# Side-chain replacements in a nanobody against a PTS EIIB domain

The target is the PTS EIIB type-1 domain-containing protein of Ligilactobacillus salivarius.

Target sequence: MGKYTNLAKDIVTNVGGKENIISLKHCITRLRFKLKDESIANDDILNNMDGVVTVMKAGGQYQVVIGNHVTQVFDEVNQVLVTNGRNPPYFSEGI

Starting nanobody, numbered sequentially along its chain: QVQLQESGGGVVGPGGSLRLACAFSGRIDEDYVMAWFRQTPGEERDFVAAISLKNGKTSYGDFVEGRFTITRDNAKNTVNLQMNFLKPEDTADYYCAAEDLRDLSDDFDYWGQGTQVTVSS

Predicted complex (target, then binder):
């Protein structure tokens, strides 16, 4: 279990679950989700999570600001989405 | 546009304390995240701390281990980094940075010029 596994699980739940996630990428500090329906995401819960600085909707992306550990959290989110699942893996854009 | 200027760097012995300040000017609002990074020559920048201007929530790099505190002073348009229990490994150039969360670029939008912190044994 990785250092950010619980955070990653909580993020996935509160963006509306694996079924609501179209794609995920990241930048230096931010996870950048494309969601089927942004209204399902729970902004208040995400904003109050330990390990989440804030959330922001912009440019068709639901952004979850993590900080410099974003790459590690991104990897753990992908693992949550694919671990023991029957669904295809989720990848960063362009893979 | 946005300008950032760091101050407060200097030389201190191990276990000592310093307080860095980042004065910012221009149009900065609640949709910004302010951060501190540090860099030693020949290495990549390390994330030190960030603070959301919307809600005051913070994030710290793992090496901070509770020793540093980022705060903001809205009246003075500053973001401060209180550094306690300094170690020689904390020796670096410290940079203030700002990112506009409405901007979808992959990097921070604005950077200061840096302030040197030296922790000598």

Every structure and every effect on binding described here comes from computation, and none has been measured in an experiment.

1. Does L104I/S105L weaken the interaction between the binder and the target? No, the predicted interaction tightens. In the binder's CDR3, L104 rests against target G59 and hydrogen-bonds through its backbone to target R32. Isoleucine keeps both contacts and also reaches target A58 and Q61. Next door, L105 only grazes R32, giving up the backbone bonds that S105 makes to target R30 and R32. Elsewhere, binder F37 and F47 gain packing against target I28 and T29, binder S59 gains a bond to the backbone of target N68, and binder D106 leaves target C27. The broader packing may outweigh the losses, though neither replacement can be credited alone. Both carry forward into the running best.

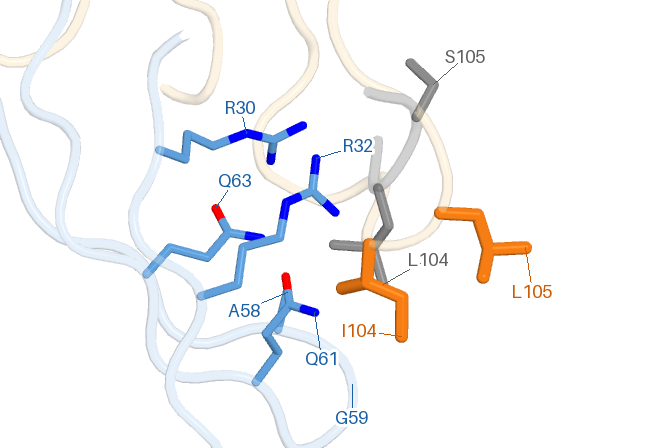
L104I/S105L is shown near target R30, R32, A58, G59 and Q61, with old side chains gray, new ones orange and target residues blue. Here and below, any dashes link polar atoms that lie close in one sampled model; the text goes by what most predictions agree on, which may be fewer bonds.

2. Does D107V make this nanobody a weaker binder of the target? Yes, it is predicted to be far weaker. Binder D107, in CDR3, lies against target C27 and I28 and forms a salt bridge with target R32. Valine has no charge and its side chain cannot hydrogen-bond, so it plausibly suits this partly polar spot poorly. The variant cannot be placed reliably on the target, leaving its own contacts unknown, and D107 stays.

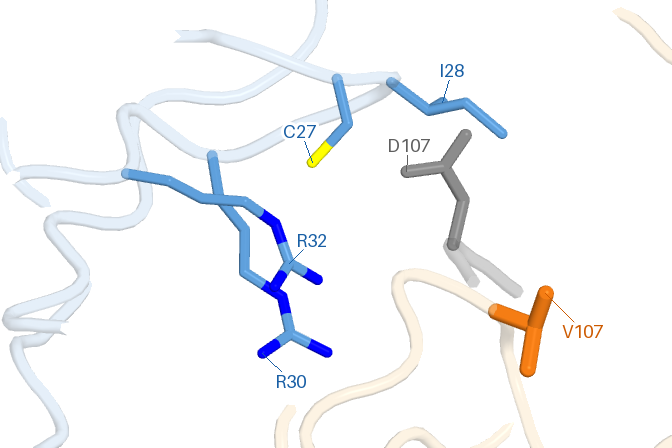
D107V is shown beside target C27, I28, R30 and R32.

3. What is L105F/D107G likely to do to binding? Likely diminish it greatly, according to the prediction. In CDR3, a leucine that hardly meets target R32 becomes a bulky aromatic, while glycine removes the side chain that engages target C27, I28 and R32. No dependable complex emerges. The previous step makes the loss of aspartate a reasonable suspect, but the phenylalanine may contribute too. Neither is kept.

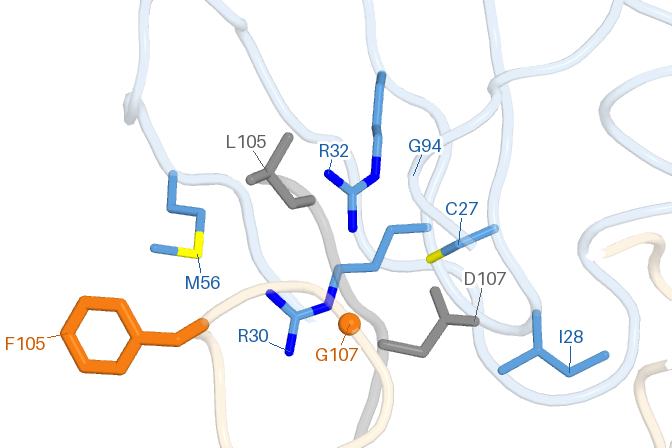
L105F/D107G is shown with target C27, I28, R30, R32 and M56.

4. Is S52T deleterious to binding of the target? Yes, it is computed to be severely deleterious. Binder S52, in CDR2, sits against target T54. Threonine preserves the hydroxyl and adds only a methyl group, but branching so near the backbone could crowd a close contact or disturb the loop. With no trustworthy placement of the variant, that remains a guess. The running best keeps serine.

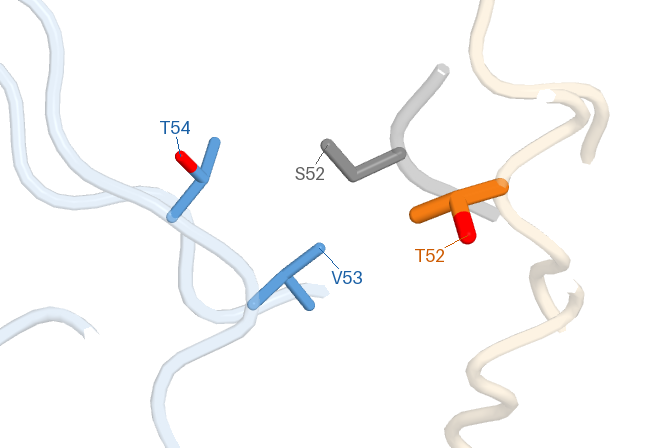
S52T is shown next to target V53 and T54.

5. Is L101M harmful or helpful to the complex with the target? Very harmful, the prediction says. Binder L101, in CDR3, nestles against target R30, M56 and V65, while its backbone hydrogen-bonds to target R30 and Q63. Methionine is also hydrophobic, but it is longer, unbranched and more flexible. Its contacts cannot be assigned with confidence, yet the result suggests that this patch depends on shape as well as greasiness. Leucine remains.

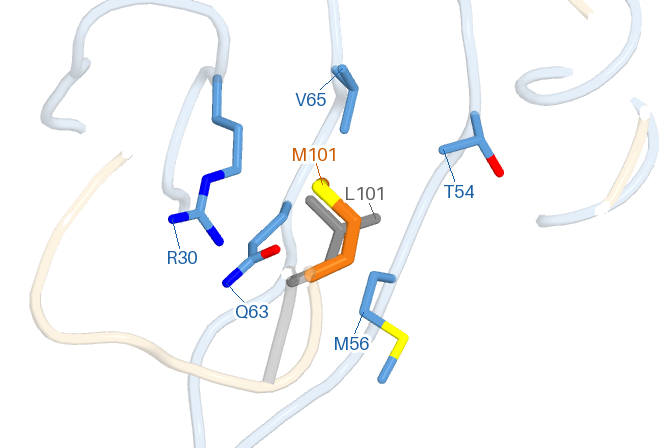
L101M, laid onto the earlier design's pose, is shown among target R30, M56, Q63 and V65.

6. Does E99M/D103Q weaken the interaction? Yes, it sharply weakens the modelled interaction. In CDR3, binder E99 hydrogen-bonds to target T29, and both leans on and forms a salt bridge with target R30. Binder D103 bonds to the same arginine through its backbone. The variant's position is uncertain, but removing negative charge around R30 is a plausible cause. The two effects cannot be separated, and the pair is dropped.

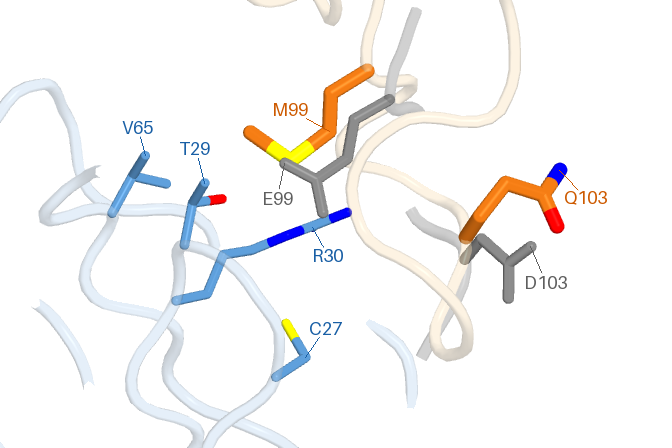
E99M/D103Q is shown with target C27, T29, R30 and V65.

7. Does N55F make the nanobody a weaker binder? No, predicted binding is about the same. Binder N55, in CDR2, hydrogen-bonds to the backbone of target V53. Phenylalanine cannot make that bond and lies against target N47 instead, while binder F108 loses touch with target I28. The new packing appears roughly to repay the losses, which implies that this hydrogen bond is dispensable. The running best is unchanged.

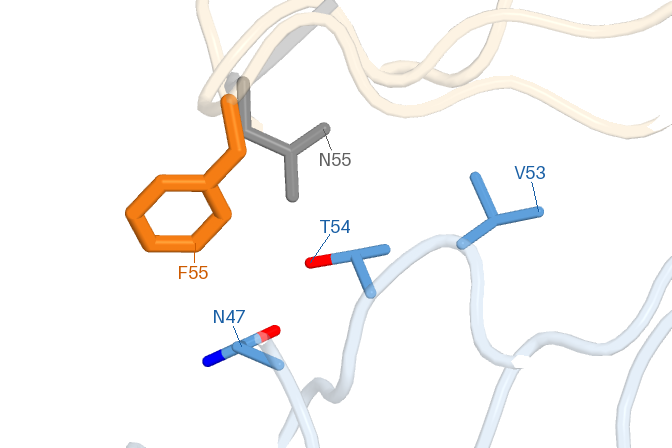
N55F is shown near target N47, V53 and T54.

8. What is K57I/D107M likely to do to binding? It is expected to diminish it greatly. Binder K57, in CDR2, lies along target V53 and donates hydrogen bonds to the backbone of target N47, M49 and V52. Isoleucine has neither the reach nor the amino group for this. In CDR3, methionine removes the carboxylate that faces target R32. Either loss might explain why no convincing complex is found, and both replacements are set aside.

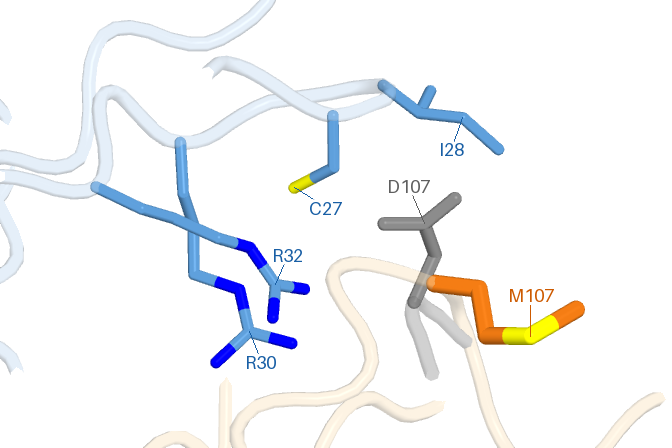
D107M, with the variant laid onto the earlier design's pose, is shown beside target C27, I28, R30 and R32.

9. Is N55D/S59G deleterious to binding? Yes, strongly so in the prediction. Both positions lie in the binder's CDR2. Aspartate lacks the amide with which N55 can donate a bond to target V53, and glycine lacks the hydroxyl with which S59 engages the backbone of target I66 and N68. Since phenylalanine is tolerated at 55, the new charge or the missing serine seems a likelier cause than the lost amide, though there is no reliable structure to consult. Neither carries forward.

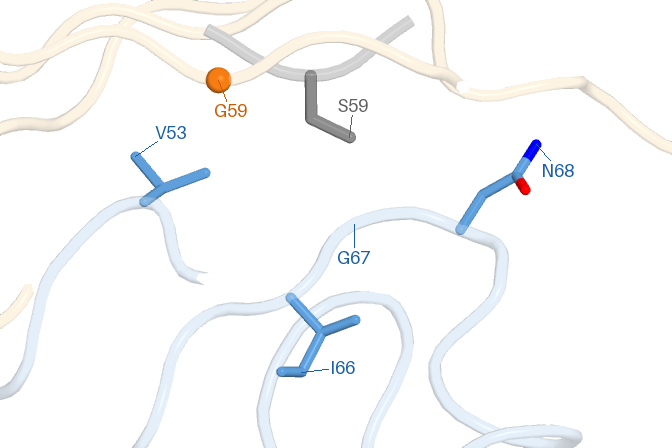
S59G is shown with target V53, I66, G67 and N68.

10. Is E99L/L105D harmful or helpful to the complex? It is predicted to be very harmful. Leucine at binder position 99 can make neither the hydrogen bond to target T29 nor the salt bridge to target R30. CDR3 gains an acid at 105, where leucine only skims target R32, but the design as a whole finds no secure placement. Perhaps the location of the charge matters more than the total, although D105 could do harm of its own. The running best stands.

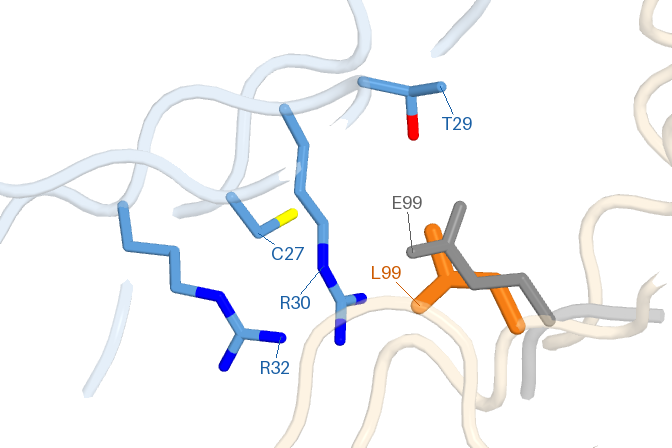
E99L is shown near target C27, T29, R30 and R32.

11. Does N55P weaken the interaction with the target? Yes, the computed interaction is much weaker. Proline cannot reproduce the bond from binder N55 to the backbone of target V53, but neither can the tolerated phenylalanine, so that contact does not explain the result. The variant's contacts are unresolved, and one possibility is that proline's constrained backbone distorts the CDR2 turn. Asparagine stays.

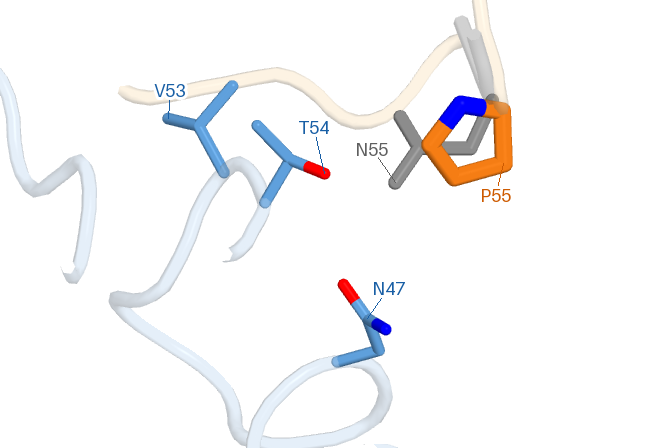
N55P is shown beside target N47, V53 and T54.

12. Does N55I/R102D make this a weaker binder? Yes, a far weaker one by prediction. Isoleucine puts a branched hydrophobic group where binder N55 bonds to target V53. In CDR3, the long R102 side chain that rests on target M56 becomes short and oppositely charged. Strain in CDR2 or lost cover over M56 could be responsible, but the complex is too uncertain to tell. Both are discarded.

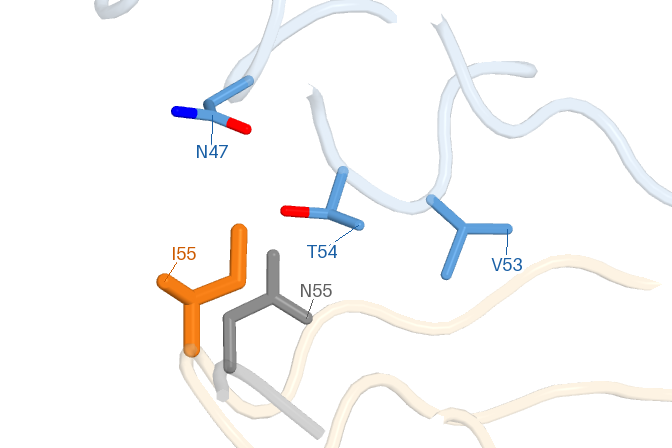
N55I is shown with target N47, V53 and T54.

13. What is V33L likely to do to binding? Likely enhance it greatly, according to the prediction. Binder V33, in CDR1, scarcely reaches target V65. Leucine, one carbon longer, settles against both V65 and target T29, while binder F47 gives up its own contact with T29. The extra length seems to fill a gap beside a hydrophobic patch that binder L101 also uses. V33L joins the running best.

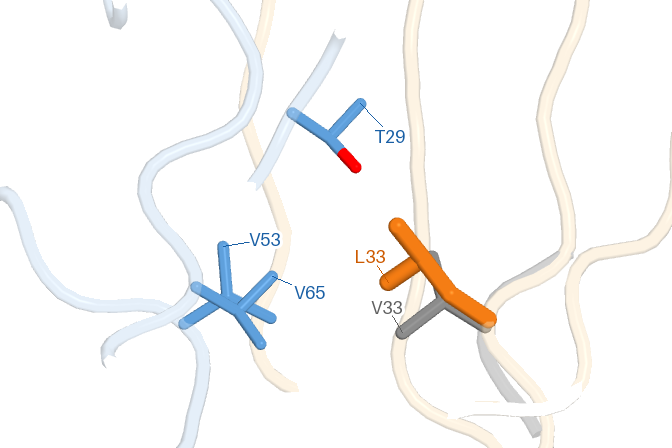
V33L is shown among target T29, V53 and V65.

14. Is D107K deleterious to binding of the target? Yes, it is modelled as highly deleterious. Binder D107 fits against target C27 and I28 and pairs with target R32, whereas lysine merely brushes I28. The rest of CDR3 shifts its contacts: binder L105 gains backbone bonds to target R30 and R32, and binder D106 meets target C27, but binder R102 leaves target M56 and binder I104 leaves target A58 and Q61. A long cation probably sits badly near these arginines. D107 is retained.

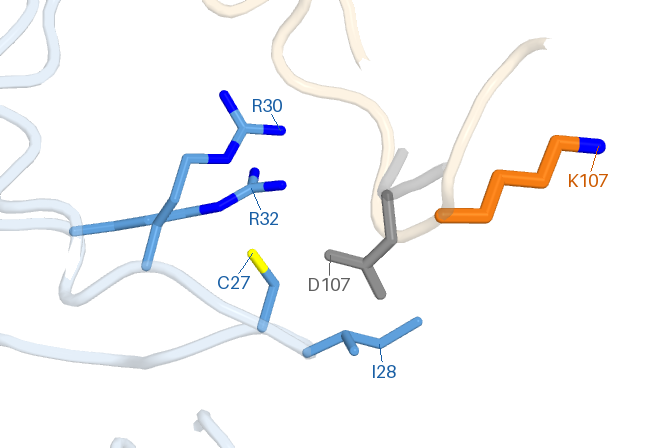
D107K is shown near target C27, I28, R30 and R32.

15. Is E99D harmful or helpful to the complex? Helpful, the prediction says. The shorter acid keeps the CDR3 salt bridge to target R30, while giving up glutamate's packing there and its hydrogen bond to target T29. Binder D103 gains a backbone bond to target R32, binder D107 trades its salt bridge with R32 for a bond to the backbone of target I28, and binder I104 leaves target G59. Keeping the charge on a shorter arm may let the loop seat better. E99D enters the running best.

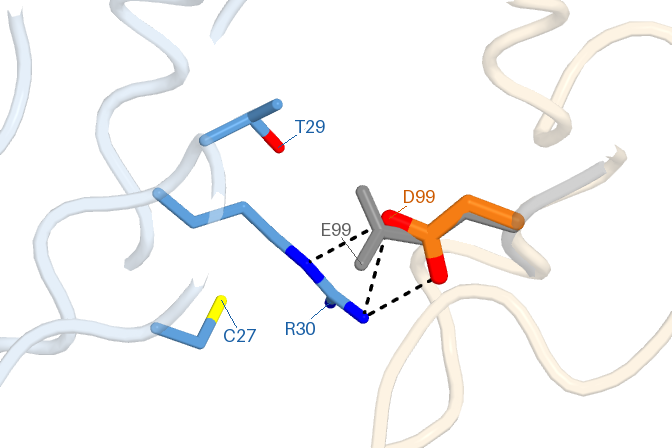
E99D is shown beside target C27, T29 and R30.

16. Does S59R weaken the interaction between binder and target? Yes, it weakens the predicted interaction. Binder S59, in CDR2, hydrogen-bonds to the backbone of target I66 and N68. Arginine keeps the I66 bond, adds one to the backbone of target G51, and lies against G51 and target V53. However, the N68 bond disappears and binder L33 comes away from target V65. Those losses, perhaps with the cost of ordering a long side chain, appear to outweigh the gains. Serine stays.

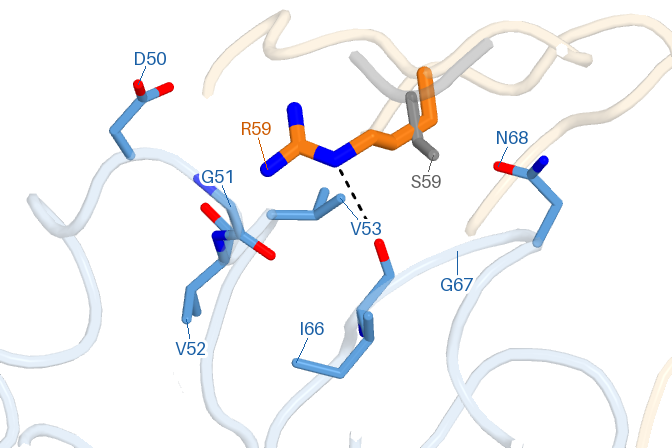
S59R is shown with target G51, V53, I66 and N68.

The best design overall comes from step 15 and carries V33L/E99D/L104I/S105L. It is predicted to bind far better than the starting nanobody, and its interface is modelled with confidence.

Final sequence: QVQLQESGGGVVGPGGSLRLACAFSGRIDEDYLMAWFRQTPGEERDFVAAISLKNGKTSYGDFVEGRFTITRDNAKNTVNLQMNFLKPEDTADYYCAADDLRDILDDFDYWGQGTQVTVSS

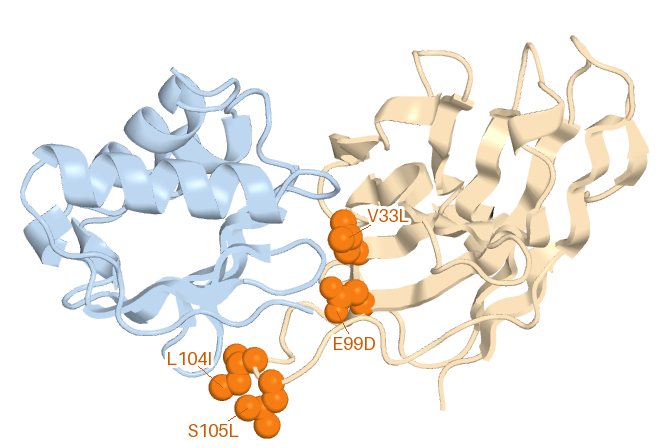
The whole final complex is shown with the target pale blue, the binder pale orange and the side chains that differ from the start as orange spheres.

So what does this target want from a binder? Around target R30 and R32, the predictions favor an acidic CDR3, with binder D99 making a salt bridge to R30 and the backbone of binder L101, D103, I104 and D106 bonding to the arginines. They also favor aspartate at binder 107, apparently for its polar fit against target C27 and I28, since its salt bridge is absent from the best design. Over target T29, M56 and V65, they favor leucines at binder 33 and 101. Binder I104 covers target A58 and Q61, though its benefit is seen only together with L105. In CDR2, the favored design keeps a long donor, K57, and a small one, S59, for the target's exposed backbone.

The predictions argue against removing the acids at binder 99 and 107, although the evidence for 99 comes only from paired replacements. They also disfavor threonine at binder 52, arginine at 59, methionine at 101 and proline at 55, a position that does tolerate phenylalanine.